The target is a phage tail assembly protein from Shinella, or possibly one domain of it.

Target sequence: MATETIAFSRKVEYGDQTFTAITLREMEAGDYFDAAALVRENASRAELEAQVAAICADVPFALIRKLRPADIVKVSRWYDRQWEGEKSEGDGDDVEDPSTAGAAGQPS

Starting binder: MERELREALRLFRRALRRLPRDYVERFAEVVTRGFYRKPSPESFKVYLANVFYRVYARFEELGLEPISEEERERVWRAFVRAFRRYLRRRRRR

Modelled complex:
């Protein structure tokens, strides 16, 4: 549903196409499970994040490998945002505190 | 499960029989989930490319000769054909 576009710091050629950005749909838990099943047992966190991004952007993982580090940082930040629940400024919901009872806002 | 997908998975498992069984089944599960979730042949092809990238990586890690290009193409075409047929049936629903 929600999407995010990451513009690359430089264009990337892959196959017959040139890419200047990728568009990432909102991650579902299944995307994480699929990526985890695909990467090797001791893959780095960065590799796992990139595999999730490839799945969510419908691009080959080989394309993601061609990104500059600065653009991989953008992917990592997108990934971290996927694990945030409601829009919050690091309130108690992330701390796993039952007493915070998720401050459900109005349906605004 | 679609008959054509079952056949594609059979070819896939046979092609990957030299890999440890748990890798093969994990890949098969991932492909199957993408088969039912991807909205178009183009999207599914990209997803399948992600899977084959990892398949080749596993052959390399284990020091095994990769599957032949002919075998890869046969499996690839079986999955894509199965997916296109599935989309047609789903649209007629």
């Amino acid at each position: 549903m929600a999407t995010e576009t990451i513009a690359f710091s430089r264009k990337v050629e892959y196959g017959d196409q040139t890419f200047t950005a990728i568009t990432l749909r909102e991650m579902e838990a299944g995307d994480y499970f699929d990526a985890a099943a695909l990467v090797r047992e001791n893959a780095s966190r960065a590799e796992l994040e990139a595999q999730v991004a490839a799945i969510c952007a419908d691009v080959p993982f080989a394309l993601i490998r061609k990104l500059r580090p600065a653009d991989i940082v953008k992917v990592s930040r997108w990934y971290d945002r996927q694990w945030e629940g409601e829009k919050s400024e690091g309130d108690g919901d992330d701390v796993e505190d039952p007493s915070t009872a998720g401050a459900a806002g109005q349906p605004s | 499960m679609e008959r054509e997908l079952r056949e594609a998975l059979r070819l896939f498992r046979r092609a990957l029989r030299r890999l440890p069984r748990d890798y093969v089944e994990r890949f098969a599960e991932v492909v199957t989930r993408g088969f039912y979730r991807k909205p178009s042949p183009e999207s599914f092809k990209v997803y399948l490319a992600n899977v084959f990238y990892r398949v080749y990586a596993r052959f390399e890690e284990l020091g095994l000769e990769p599957i032949s290009e002919e075998e890869r193409e046969r499996v690839w075409r079986a999955f894509v054909r199965a997916f296109r047929r599935y989309l047609r049936r789903r649209r007629r629903r």

Every structure and effect described here comes from computer prediction, and none has been measured.

## Step 1: Y53H

The binder's Tyr53 rests against the target's Phe61 and hydrogen-bonds to its Arg65. The reference, our best design so far, is the starting binder. Is Y53H predicted to at least match it?

No, it falls far short, with no reliable bound arrangement. Histidine may be too short and polar to replace tyrosine here.

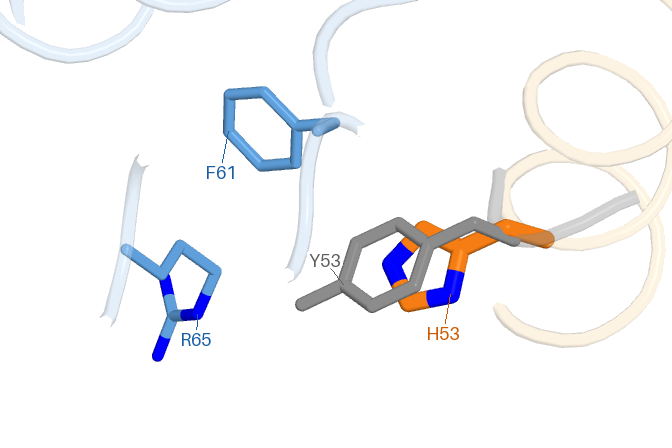
Y53H near the target's Phe61 and Arg65, with old side chains gray, new ones orange and target residues blue. In every panel, a dashed line is a polar contact in that particular model; some don't hold up in repeat predictions, and the text doesn't count them.

## Step 2: R33N

The binder's Arg33 forms a salt bridge with the target's Asp34. For predicted binding, is R33N an upgrade or a downgrade?

An upgrade, and it becomes the reference. Asn33 both hydrogen-bonds to that aspartate and lies against it, although the binder's Tyr53 loses its hydrogen bond and Glu61 its salt bridge. A short amide probably fits more snugly than a long, flexible arginine.

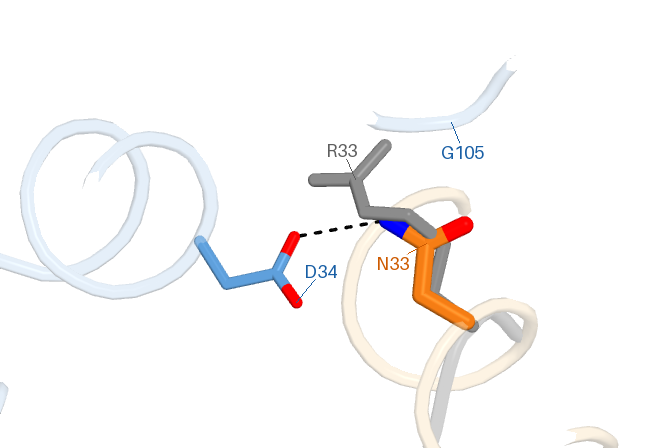
R33N with the target's Asp34 and Gly105.

## Step 3: V30Y, V51L, R54M

The binder's Val30 touches the target's Asp34 and Leu38, and Val51 grazes that leucine. Arg54 reaches the target's Leu38, Val39 and Phe61, bonding with its Glu47 and Gln51. Does this variant gain or lose predicted affinity?

It loses a great deal, and the binder shifts. Tyr30 and Leu51 keep the old contacts, but Met54 retains only the target's Leu38 and Phe61. Added bulk around that leucine may displace the binder.

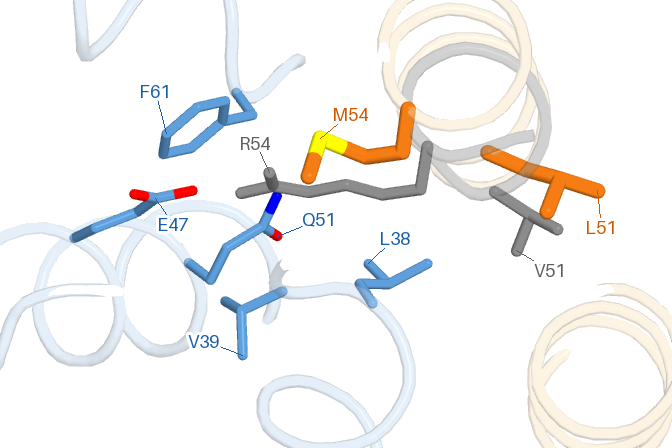
R54M and V51L with the target's Leu38, Val39, Glu47, Gln51 and Phe61.

## Step 4: S43N, R54K, E61P

Alongside Arg54, these edits replace the binder's Ser43, which touches the target's Asp58, and Glu61, which skims its Arg40. Is the variant expected to keep up with the reference?

No, it lags far behind and finds no dependable placement. Proline could disrupt the binder's third helix, though no edit is tested alone.

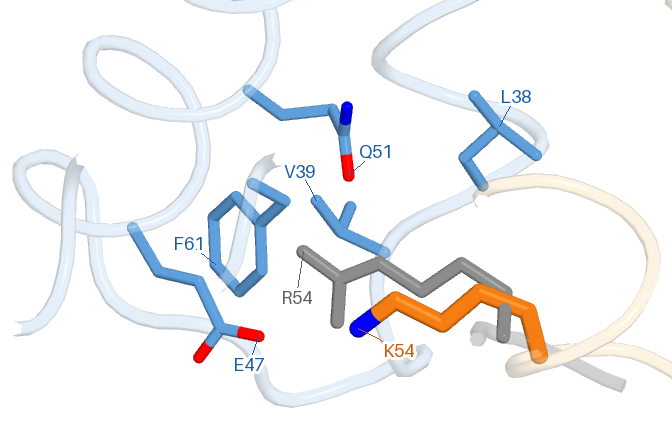
R54K with the target's Leu38, Val39, Glu47, Gln51 and Phe61.

## Step 5: V30F, N33H, Y53I

The binder's Val30 and Asn33 meet at the target's Asp34, while Tyr53 leans on its Phe61. Does modelled binding improve or decline?

It declines steeply, leaving the complex uncertain. Crowding near the aspartate and loss of the tyrosine ring are both plausible causes.

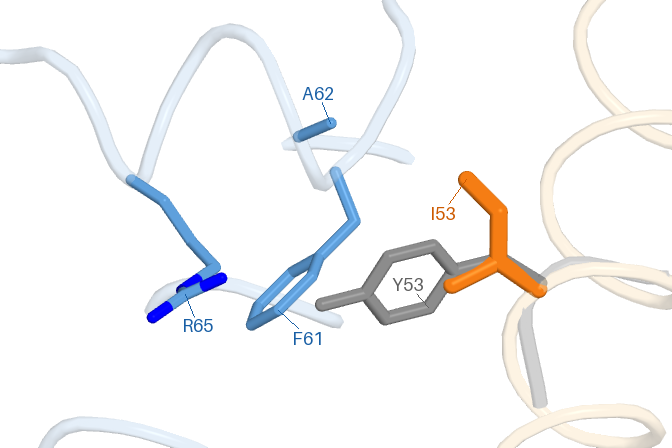
Y53I overlaid on the reference pose, with the target's Phe61, Ala62 and Arg65.

## Step 6: E7R, K38S, R54F

Arg54 changes together with the binder's Glu7, which has no lasting contact, and Lys38, which bonds to the target's Asp58 and Ile55 backbone. Is affinity predicted to rise or fall?

It falls. Phe54 lies against the target's Leu38, Val39, Gln51 and Phe61, but neither Arg7 nor Ser38 holds a contact. Losing the lysine's anchorage may outweigh what the ring offers.

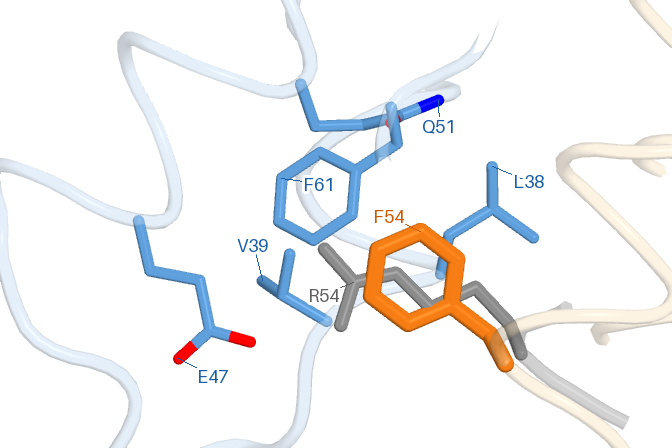
R54F with the target's Leu38, Val39, Glu47, Gln51 and Phe61.

## Step 7: K38P, V51A, R58L

Besides Lys38 and the lightly engaged Val51, this step replaces the binder's Arg58, which hydrogen-bonds to the target's backbone at Leu38 and Val39. Does predicted binding reach the reference's level?

No, it misses widely, and no trustworthy complex emerges. Neither proline nor leucine has a side chain that donates hydrogen bonds, so both anchors are probably lost.

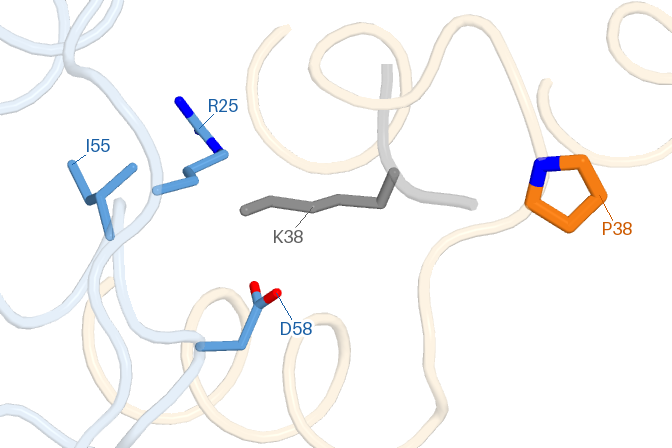
K38P overlaid on the reference pose, with the target's Arg25, Ile55 and Asp58.

## Step 8: F27L, R37F, V46I

The binder's Phe27 covers the target's Leu38, Arg37 pairs with its Glu28 and Asp31, and Val46 sits against its Asp58, Val59 and Pro60. Is this a predicted upgrade or downgrade?

A large downgrade. Ile46 preserves valine's contacts, but Leu27 only brushes the target and Phe37 disengages. The missing salt bridges and thinner packing are the likely costs.

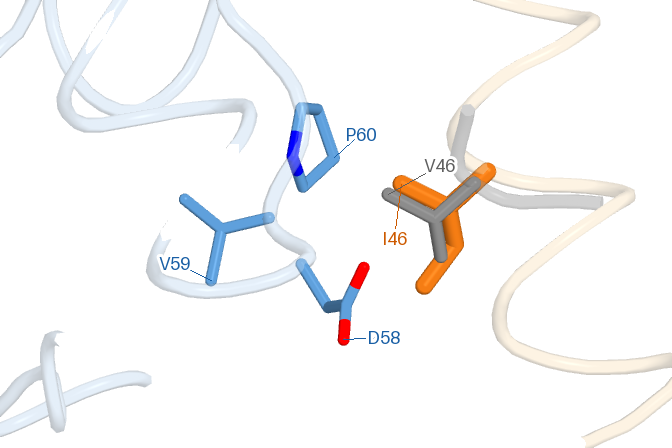
V46I with the target's Asp58, Val59 and Pro60.

## Step 9: R14E, S43A, R54A

The binder's Arg14 has no lasting contact, Ser43 touches the target's Asp58, and Arg54 has its broad network around the target's Leu38. Is computed affinity gained or lost?

It is gained, and all three edits enter the reference. Glu14 stays clear, Ala43 keeps serine's contact, and Ala54 touches only the target's Leu38. The binder's Asn50 gives up a hydrogen bond to the target's Gln51 but settles against its Pro60 and Phe61. Trimming position 54 may allow closer seating, and alanine suits helices, but the credit cannot be divided.

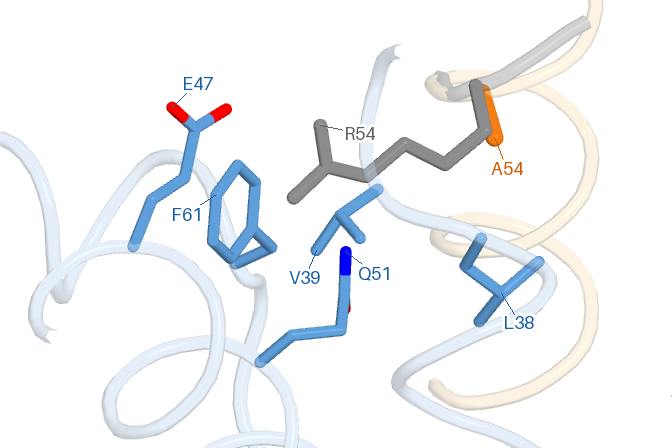
R54A with the target's Leu38, Val39, Glu47, Gln51 and Phe61.

## Step 10: R26E

The binder's Arg26 just reaches the target's Ala37. Is R26E predicted to be at least as good as the reference?

No, it falls short, even though Glu26 meets that alanine more fully. The contacts do not explain this, but the nearby acidic target surface may disfavor another negative charge.

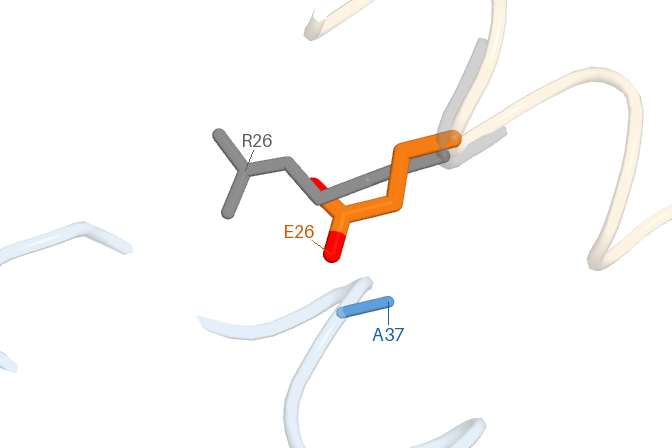
R26E with the target's Ala37.

## Step 11: R10A

The binder's Arg10, on the first helix, makes no persistent target contact. For modelled binding, is R10A a move up or down?

Neither; it is a sideways move and is not kept. Ala10 also stays clear of the target, which probably explains the indifference.

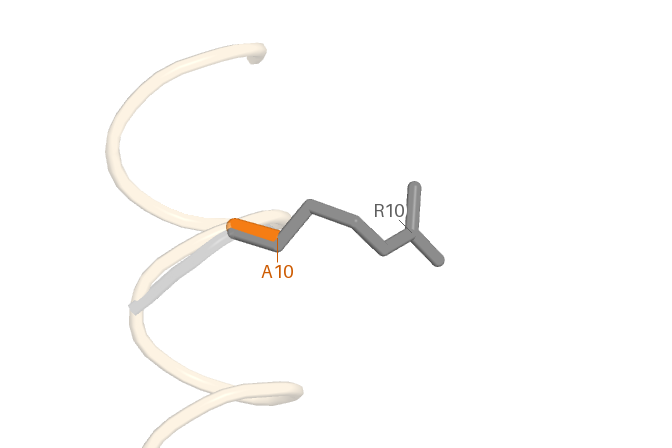
R10A, with no target residue close enough to draw.

## Step 12: Y53M

The binder's Tyr53 still lies against the target's Phe61. Does Y53M gain or lose predicted affinity?

It loses affinity. Met53 merely grazes the target's Tyr14 and Pro60, and the binder's Asn50 also slips off that phenylalanine. As histidine fails to substitute too, the site seems to favor a large aromatic ring.

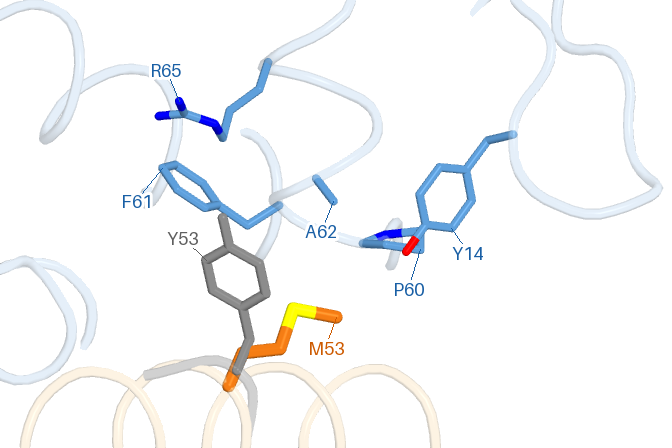
Y53M with the target's Tyr14, Pro60, Phe61, Ala62 and Arg65.

## Step 13: F27R, N33I, A54L

The binder's Phe27 and Ala54 both touch the target's Leu38, and Asn33 bonds to its Asp34. Is this variant expected to hold its own?

No, it trails badly, without a credible bound position. Putting charge against a leucine and a hydrocarbon against an aspartate probably mismatches both sites.

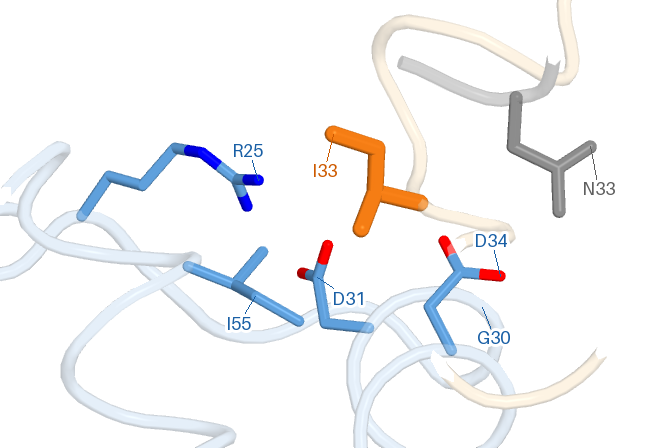
N33I overlaid on the reference pose, with the target's Arg25, Asp31, Asp34 and Ile55.

## Step 14: A49E, A57E, R84E

None of the binder's Ala49, Ala57 and Arg84 contacts the target consistently. Are three glutamates a predicted upgrade or downgrade?

An upgrade, and all three join the reference. Glu49 hydrogen-bonds to the target's Tyr14 and lies against its Pro60, Glu57 skims its Leu38 and Arg40, and Glu84 stays away. Glu49 plausibly helps by extending the interface, though lowering the binder's positive charge could also matter.

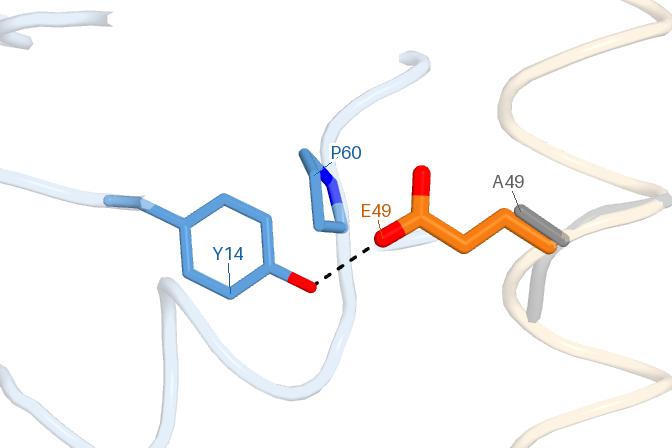
A49E with the target's Tyr14 and Pro60.

## Step 15: N33G, E49Q, R58A

The binder's Asn33, Glu49 and Arg58 hydrogen-bond to the target's Asp34, Tyr14 and backbone, respectively. Does computed affinity go up or down?

Far down, and the binder moves. Gly33 and Ala58 lose touch, while Gln49 only brushes the target's Pro60. Giving up hydrogen bonds at separate sites probably loosens the whole interface.

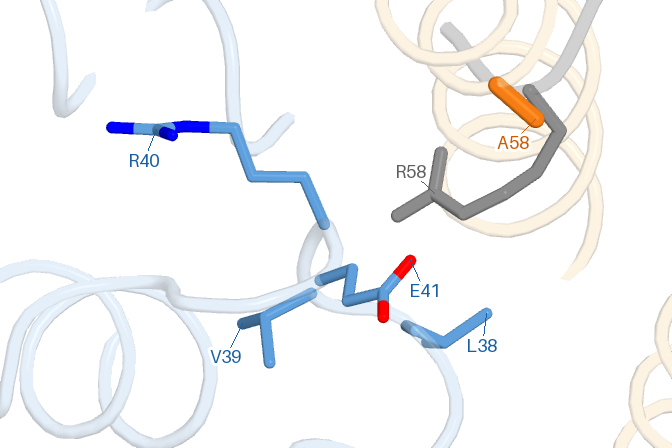
R58A with the target's Leu38, Val39, Arg40 and Glu41.

## Step 16: F27N, R37Q, R58A

The binder's Phe27 and Arg58 engage the target's Leu38, and Arg37 bridges its Glu28 and Asp31. Does the variant meet the reference's standard in prediction?

No, it is far below, with no convincing way to dock. It likely misses the hydrophobic cover, salt bridges and backbone bonds together.

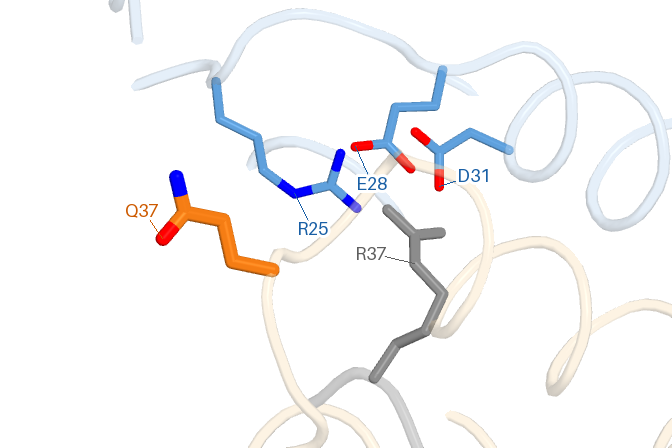
R37Q overlaid on the reference pose, with the target's Arg25, Glu28 and Asp31.

## Step 17: R26M, Y53M, E61W

The binder's Arg26 grazes the target's Ala37, and Glu61 its Arg40 and Glu41. Tyr53 now touches the target's Phe61 and Ala62 and again bonds to its Arg65. Is predicted binding better or worse?

Worse. Met26 and Trp61 settle against the target's Ala37 and Glu41, respectively, but Met53 has no lasting contact. As step 12 suggests, losing the tyrosine could be enough to explain this.

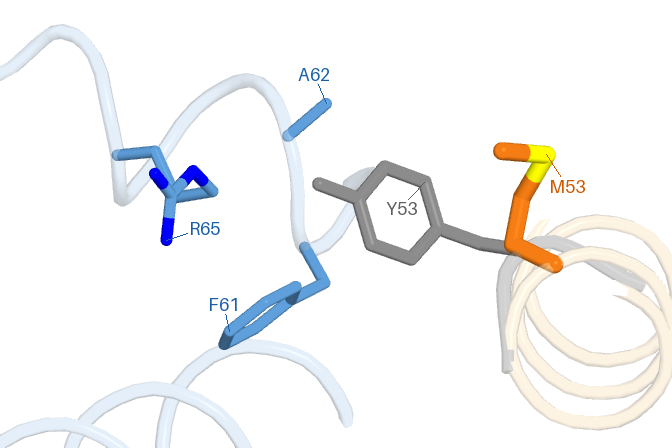
Y53M with the target's Phe61, Ala62 and Arg65.

## Step 18: K38E, V46P, E49P

The binder's Lys38 pairs with the target's Asp58, while Val46 and Glu49 flank its Pro60. Is affinity expected to grow or shrink?

It shrinks sharply, and the binder has no well-defined placement. Glu38 would repel the aspartate, and the prolines probably distort the third helix.

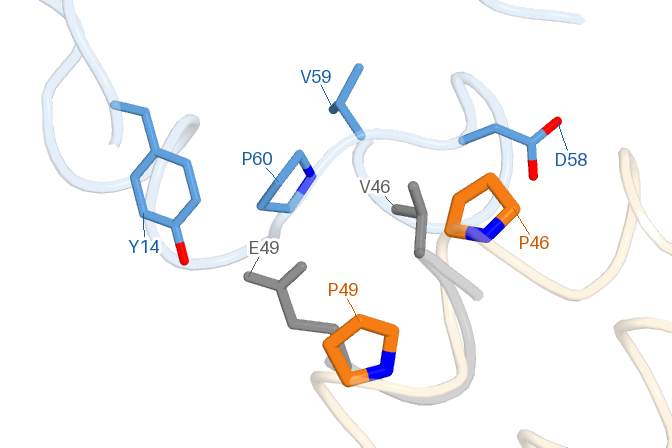
V46P and E49P overlaid on the reference pose, with the target's Tyr14, Asp58, Val59 and Pro60.

## What the target wants

The best design comes from step 14 and carries R14E, R33N, S43A, A49E, R54A, A57E and R84E. It is predicted to bind far better than the start, through a confidently modelled interface.

Final binder: MERELREALRLFREALRRLPRDYVERFAEVVTNGFYRKPSPEAFKVYLENVFYAVYERFEELGLEPISEEERERVWRAFVRAFERYLRRRRRR

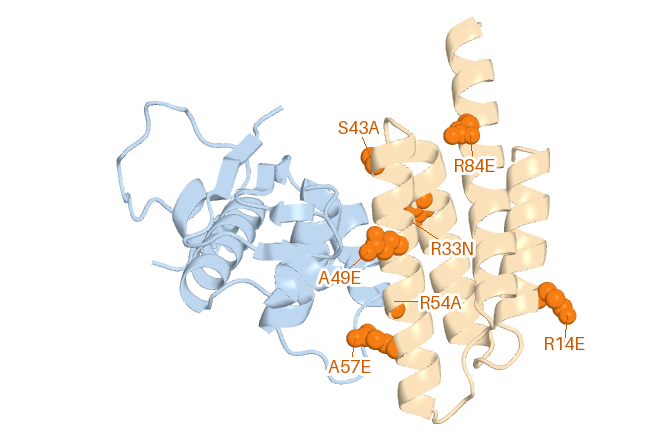
The final complex, with the target pale blue, the binder pale orange and side chains changed from the start as orange spheres.

The predictions favor hydrophobic cover for the target's Leu38, supplied by the binder's Phe27, Val30, Val51 and a small Ala54. They favor a short amide at binder position 33 facing the target's Asp34, and positive side chains at 37 and 38 facing its Glu28, Asp31 and Asp58.

Along the third helix, the preferred design seats Ala43, Val46 and Asn50 against the target's stretch from Asp58 to Phe61. It offers Glu49 to the target's Tyr14, Tyr53 to its Phe61 and Arg65, and Arg58 to its backbone. The binder's Tyr47 and Asn50 add hydrogen bonds throughout much of the series but are never edited.

The predictions disfavor replacing the binder's Tyr53 with histidine or methionine, and placing glutamate at 26. With less certainty, because these edits come in groups, they also disfavor extra bulk at 30, prolines in the third helix, and loss of Phe27, Arg37, Lys38 or Arg58.